The site on threonylcarbamoyl-AMP synthase (the YrdC-like domain) from Bacillus subtilis poses a mixed chemical problem. Polar loops carrying both kinds of charge lie beside strands with aliphatic and basic side chains, so a binder has to make up for the water it strips from whatever it covers. The binder here is a nanobody (VHH), numbered sequentially rather than by an antibody scheme.

Target: DPQIAQAAALLRENEVVAFPTETVYGLGANAKNTDAVKKIYEAKGRPSDNPLIVHIADISQLEDLTGPAPEKAKTLMKRFWPGALTLILPCKPDALSPRVTAGLETVAIRMPDHPLALALIRESGLPIAAPSANLSGKPSPTKAEHVAHDLDGRIAGIVDGGPTGIGVESTVLSCADDIPVLLRPGGI

Starting nanobody: QLQLVESGGGLVQAGGSLRLSCTASGSVVEQGWFRQGPGKEREFVAYINLRSGSIYYADSVKGRFTISRDNAKNTLYLQMNSLKSEDTAVYYCAAEGRYSDGGEVWGKGTRVTVSS

Here is the predicted structure of the unmutated complex.
């Protein structure tokens, strides 16, 4: 798909690209590059303290990002990814931009259940940090035209996957320790 | 799931005051107020970034509205003074949680009517 190839090239060039997920459009950037992540906040028009969820398309991407996952985390990945489950895992030192982790020693990771999101992440070869693709103070977008209306001229590209739903956010479990801790109930 | 419950709307005379409340069911890092007047698009009123403490107001409400937060009650307030007929709207609370991946969460809104 030429759209995916073009968007993946922009991500590898540390540019920001909006893309669909099963909930809303996300505004993605190379999670390893601080300048790329800063462009997310520049496009949204405000600073943020919120740690970003890192999106992956393949379990093998975890090798460079996290320490060894607990057995229960591996079971959860096998059962629920791709899907609406976000896992908090230990983060390898210097694996990601500190703007993504917000100064924490853990990282929030999800494999999204959307074919265009997975294809984009896979083609880019990158872990992708992505909050919702809205201008601050505006509703979160569910269509590419909403993203274009709010953010055109501020970002390098938009992957048009058609309408998304206004969905339930992912469930967030911390697996930084041996016993998982539910931090936010969500879709599963 | 993060949920927001607004209260405090009602009918008030021009020049009067009203205080809106918005209680969040979970941890939030950003929270604000938006409104939609008759025949208008939803517009920004005020918001707070909870980590930095930064507070922002729309020009139309500066000096008249005050946003504040009781962190112990997980509740955002909007004190609205010197109300004008132009302030008539449904007021919505919005918030974003620590690991938001579905965008901002919105309350159902609370109706404010300013009569002359």
């Amino acid at each position: 798909d030429p759209q995916i190839a073009q968007a993946a090239a922009l991500l590898r060039e540390n540019e920001v690209v909006a893309f669909p997920t099963e909930t809303v459009y996300g505004l993605g950037a190379n999670a390893k590059n601080t300048d790329a992540v800063k462009k997310i906040y520049e496009a949204k028009g405000r600073p943020s303290d919120n740690p970003l969820i890192v999106h992956i398309a393949d379990i093998s991407q975890l090798e460079d990002l996290t320490g060894p996952a607990p057995e229960k985390a591996k079971t959860l990945m096998k059962r629920f990814w791709p899907g609406a489950l976000t896992l908090i895992l230990p983060c390898k030192p210097d694996a990601l931009s500190p703007r993504v982790t917000a100064g924490l020693e853990t990282v929030a990771i999800r494999m999204p259940d959307h074919p265009l999101a997975l294809a984009l992440i896979r083609e880019s070869g990158l872990p992708i940090a992505a909050p919702s693709a809205n201008l601050s103070g505006k509703p979160s977008p569910t269509k590419a035209e909403h993203v274009a209306h709010d953010l055109d001229g501020r970002i390098a590209g938009i992957v048009d996957g058609g309408p998304t739903g206004i969905g339930v956010e992912s469930t967030v479990l911390s697996c930084a320790d041996d016993i998982p801790v539910l931090l936010r109930p969500g879709g599963i | 799931q993060l949920q927001l419950v607004e209260s405090g709307g009602g009918l008030v005379q021009a020049g009067g005051s009203l205080r809106l409340s918005c209680t969040a069911s979970g941890s939030v890092v950003e929270q604000g107020w938006f409104r939609q007047g008759p025949g208008k698009e939803r517009e920004f009123v005020a918001y707070i970034n909870l980590r930095s403490g930064s507070i922002y107001y729309a020009d139309s409400v500066k000096g008249r509205f005050t946003i504040s937060r009781d962190n112990a009650k997980n509740t955002l307030y909007l004190q609205m003074n010197s109300l004008k007929s132009e302030d008539t709207a449904v007021y919505y609370c919005a918030a974003e949680g620590r690991y938001s991946d579905g965008g901002e969460v919105w309350g159902k809104g609370t109706r404010v009517t300013v009569s002359s």

All structures and binding changes below are computed, and none has been checked by experiment. Each trial modifies the best design so far, called the template.

## Trial 1: positions 29 and 104

The substitutions are valine 29 to serine in CDR1 and glutamate 104 to tyrosine in CDR3. The starting nanobody has no reliable placement on the target, so neither residue has assignable contacts. The variant is predicted to be a worse binder than the template. It cannot be placed either, and the loss cannot be pinned on one substitution. Both are dropped.

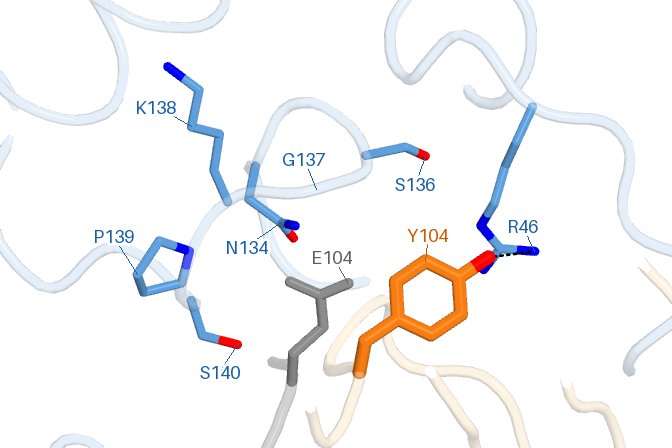
Glutamate 104 (gray) to tyrosine (orange), with target residues including Arg46, Asn134 and Ser136 in blue. Each close-up shows one of several predicted models, with close polar atoms joined by dashes; a bond that most other predictions lack is treated as absent in the text.

## Trial 2: position 47

Next is tyrosine 47 to glutamine, at the edge of CDR2, where the ring's partners are unknown. Taken on its own, it appears binding-neutral in the prediction. Trading an aromatic ring for an amide leaves the docking unresolved, and the tyrosine stays.

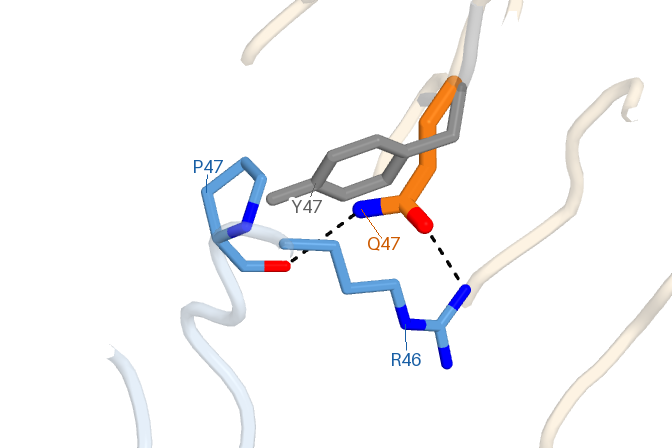
Tyrosine 47 to glutamine beside target Arg46 and Pro47, with the old binder laid onto the new pose.

## Trial 3: position 30

Glutamate 30 to valine removes a CDR1 charge that has no defined partner. Grafting it onto the template probably loosens the predicted grip on the target. Without a trustworthy pose for either design, there are no contacts to explain this. The glutamate stays.

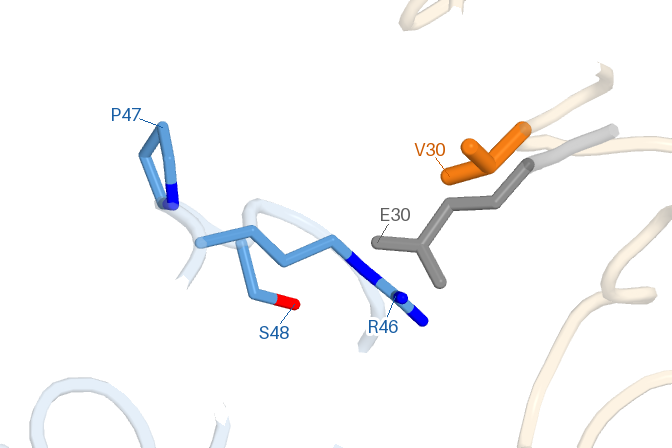
Glutamate 30 to valine, with target Arg46, Pro47 and Ser48.

## Trial 4: position 102

Glycine 102 to phenylalanine puts a large ring in CDR3, where contacts are likewise undefined. The variant is predicted to be about as good a binder as the template. The added hydrophobic surface does not settle the orientation, and it is not kept.

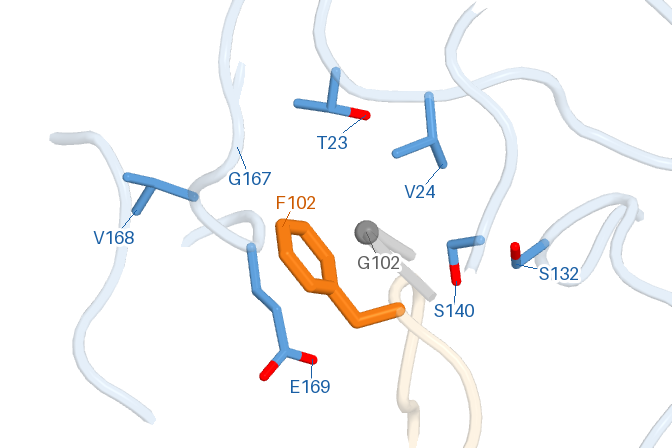
Glycine 102 to phenylalanine, with target Thr23, Val24, Ser140 and Glu169.

## Trial 5: positions 49 and 102

Asparagine 49 to leucine in CDR2 comes with glycine 102 to isoleucine, and neither old residue has known partners. Taken together, they appear to favor binding by a large predicted margin, and both enter the template.

The nanobody now has a defined pose. Its Leu49 rests against target Ser48 and Asp49, while its Ile102 lies against target Glu169 and forms a backbone hydrogen bond with target Ser140. Aliphatic packing may help seat the loops, but this trial cannot divide the credit.

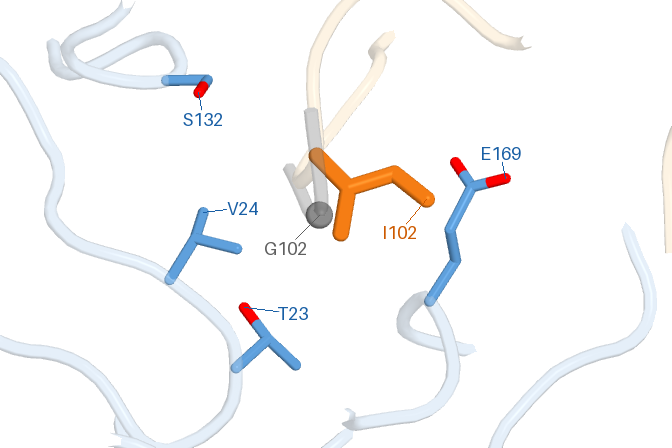
Glycine 102 to isoleucine, with target Thr23, Val24, Ser132 and Glu169.

## Trial 6: position 96

Glutamate 96 to tryptophan replaces a CDR3 residue that forms a salt bridge with target Arg46. Grafting it onto the template loosens the modelled grip, so the glutamate stays.

The indole touches Arg46 but cannot balance its charge. Binder Tyr47 and Glu104 also lose their contacts with that arginine, and Glu104 loses a hydrogen bond to target Ser136. A new backbone bond from binder Gly103 to target Ser132 apparently does not repay the disruption of this charged cluster.

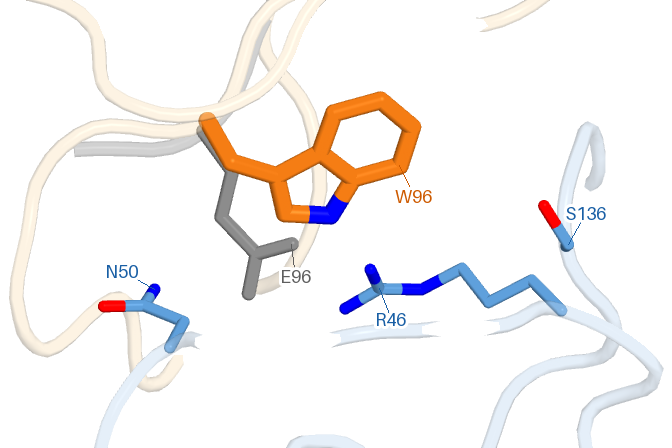
Glutamate 96 to tryptophan, with target Arg46, Asn50 and Ser136.

## Trial 7: position 98

Arginine 98 to isoleucine alters a CDR3 residue that leans on target Pro51 and hydrogen-bonds through its backbone to target Arg184. The variant is predicted to be a better binder than the template, and takes its place.

Isoleucine keeps both contacts, so they do not explain the gain. Plausibly a compact hydrophobe suits the proline ring better, or removing a positive charge helps near the target's arginines.

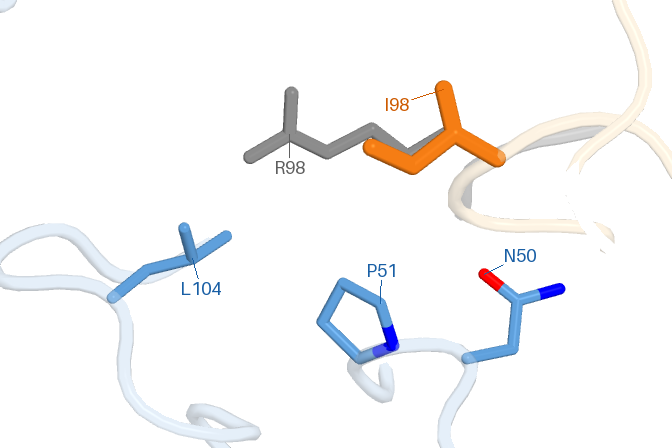
Arginine 98 to isoleucine, with target Asn50, Pro51 and Leu104.

## Trial 8: position 97

Glycine 97 to glutamate adds a side chain where the CDR3 backbone hydrogen-bonds to target Asn50. On its own, it appears neutral for predicted binding and is not kept.

The backbone bond survives, and the glutamate touches target Arg184 but sits near the like charge of target Glu169. Elsewhere, binder Leu49 and Ile102 gain contacts while binder Ser52 loses its hydrogen bond to target Asp49. These effects may simply cancel.

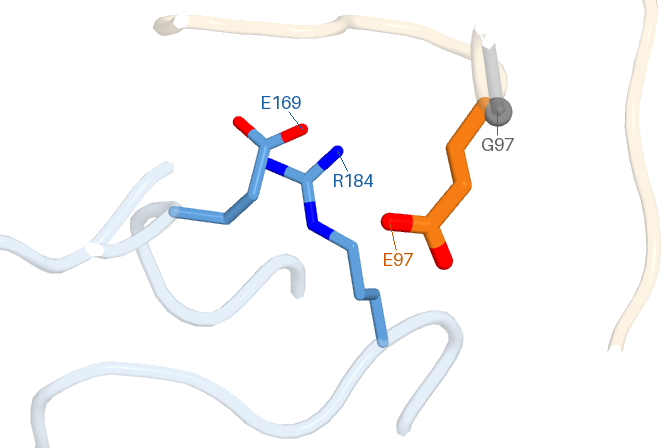
Glycine 97 to glutamate, with target Glu169 and Arg184.

## Trial 9: position 104

Glutamate 104 to alanine removes a side chain that salt-bridges target Arg46 and hydrogen-bonds to target Asn134 and Ser136. Grafting it onto the template leaves the computed grip about unchanged, and the template keeps its glutamate.

Alanine only grazes target Ser140. Binder Ile102 picks up target Thr23, while binder Glu30 loses two hydrogen bonds to the target backbone. The salt bridge may be dispensable because binder Glu30 and Glu96 already pair with the same arginine.

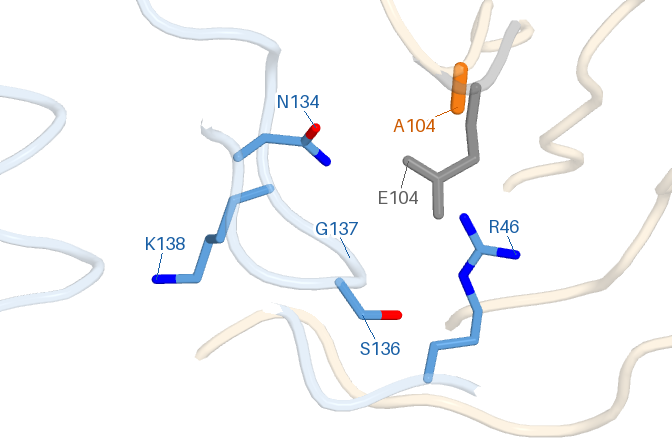
Glutamate 104 to alanine, with target Arg46, Asn134 and Ser136.

## Trial 10: positions 98 and 102

Isoleucine 98 to methionine comes with isoleucine 102 to glycine. The old side chains touch target Pro51 and Glu169, respectively. The variant is predicted to bind about as well as the template, which stands.

Methionine reaches target Pro51 and Leu104 but loses the backbone bond to target Arg184. Glycine makes backbone bonds to target Ser140 and Glu169, and binder Tyr99 gains contact with target Leu183. A side chain at 102 thus seems optional here, although one substitution could be masking the other.

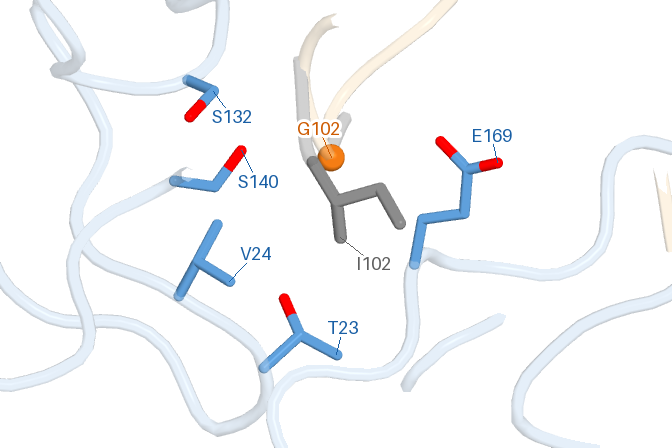
Isoleucine 102 to glycine, with target Thr23, Ser140 and Glu169.

## Trial 11: position 49

Leucine 49 to lysine changes the CDR2 residue lying against target Ser48 and Asp49. Taken alone, it appears to disfavor binding in the prediction, so the leucine stays.

Lysine still touches target Asp49 and hydrogen-bonds to the backbone of target Pro47, but forms no salt bridge. Meanwhile binder Glu30 loses its salt bridge with target Arg46 and its bond to the backbone of target Asn50. The added cation may disturb the neighboring polar network more than it contributes.

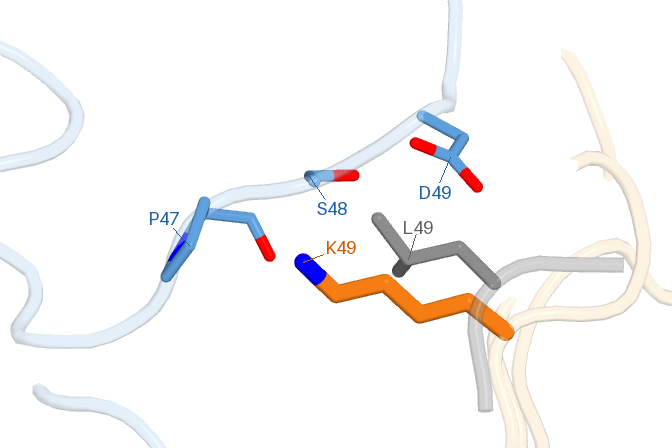
Leucine 49 to lysine, with target Pro47, Ser48 and Asp49.

## Trial 12: position 30

Glutamate 30 to asparagine shortens and neutralizes a side chain that salt-bridges target Arg46. The glutamate also hydrogen-bonds to target Ser48 and the backbone of target Asp49 and Asn50, despite the aspartate's nearby charge. Grafting the substitution onto the template loosens the predicted grip, and it is dropped.

Asparagine retains only the Ser48 hydrogen bond, and binder Glu96 loses its own bridge to Arg46. Charge and reach likely both matter, which fits the probable loss with valine.

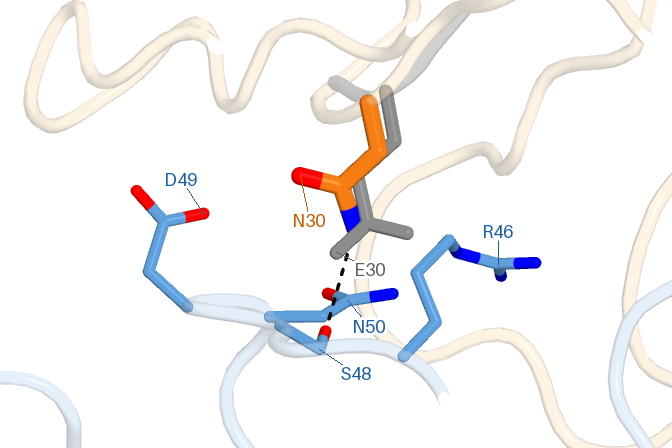
Glutamate 30 to asparagine, with target Arg46, Ser48, Asp49 and Asn50.

## Trial 13: position 102

Isoleucine 102 to threonine puts a hydroxyl on the residue that touches target Glu169 and bonds through its backbone to target Ser140. The variant is expected to be about as good a binder as the template, so the isoleucine stays.

Threonine keeps both contacts, touches target Val24 and adds a hydrogen bond to Glu169, while binder Val29 loses contact with target Asn50. The new bond may only repay the cost of desolvating the hydroxyl.

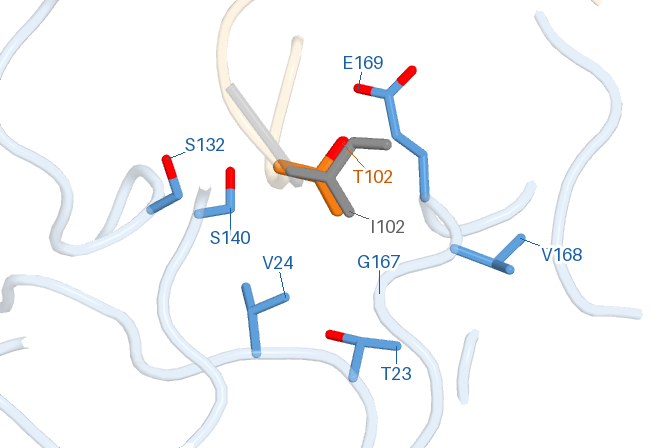
Isoleucine 102 to threonine, with target Val24, Ser140 and Glu169.

## Trial 14: position 101

Aspartate 101 to glutamate lengthens a CDR3 acid by one methylene. On the target, the aspartate salt-bridges Arg110 and Arg184, hydrogen-bonds to Ser170, and lies against Ile53 and the like-charged Glu169. Taken on its own, the substitution appears to favor predicted binding, and it is kept.

Glutamate preserves all those contacts. Binder residues 101 and 102 gain backbone bonds to target Glu169, and binder Gly103 gains one to target Ser132, though binder Glu30 loses its bond to target Asn50. The extra reach may let the loop settle while the carboxylate stays with both arginines.

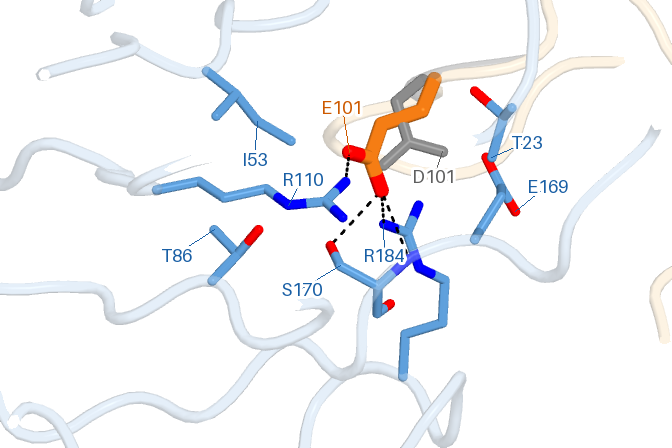
Aspartate 101 to glutamate, with target Ile53, Arg110, Glu169, Ser170 and Arg184.

## What this target wants

The best design carries asparagine 49 to leucine, arginine 98 to isoleucine, aspartate 101 to glutamate and glycine 102 to isoleucine. It is predicted to bind far better than the start, with moderate confidence in the modelled interface.

Final nanobody: QLQLVESGGGLVQAGGSLRLSCTASGSVVEQGWFRQGPGKEREFVAYILLRSGSIYYADSVKGRFTISRDNAKNTLYLQMNSLKSEDTAVYYCAAEGIYSEIGEVWGKGTRVTVSS

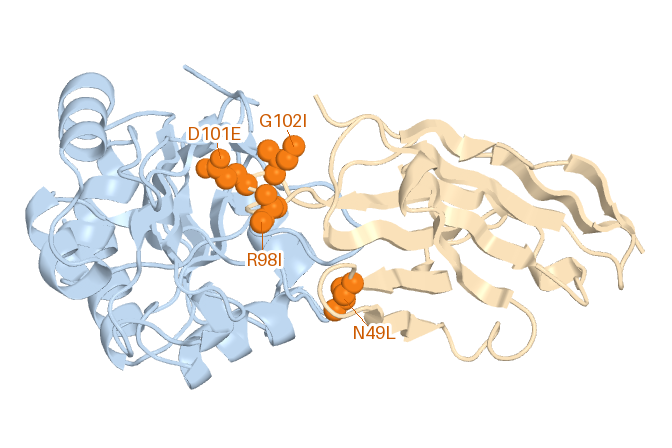
The final complex, with the target pale blue, the binder pale orange and side chains that differ from the start as orange spheres.

The predictions favor two acidic anchors on the binder: Glu30 and Glu96 around target Arg46, and glutamate over aspartate at 101, facing target Arg110 and Arg184. They also favor aliphatic side chains at binder positions 49 and 98, against the target loop from Ser48 to Pro51. Binder Tyr99 covers target Pro51, Ile53, Ile88, Ala108 and Val172 and looks important, though no trial tests it.

Binder positions 97, 102 and 104 appear more forgiving, with 97 and 102 bonding largely through their backbones. The predictions argue against a bulky aromatic at 96, a short neutral residue at 30, and positive charge at 49 or 98. Once the nanobody has a defined pose, every substitution predicted to weaken binding breaks a salt bridge from binder Glu30 or Glu96 to target Arg46, so that cluster is the first thing to protect.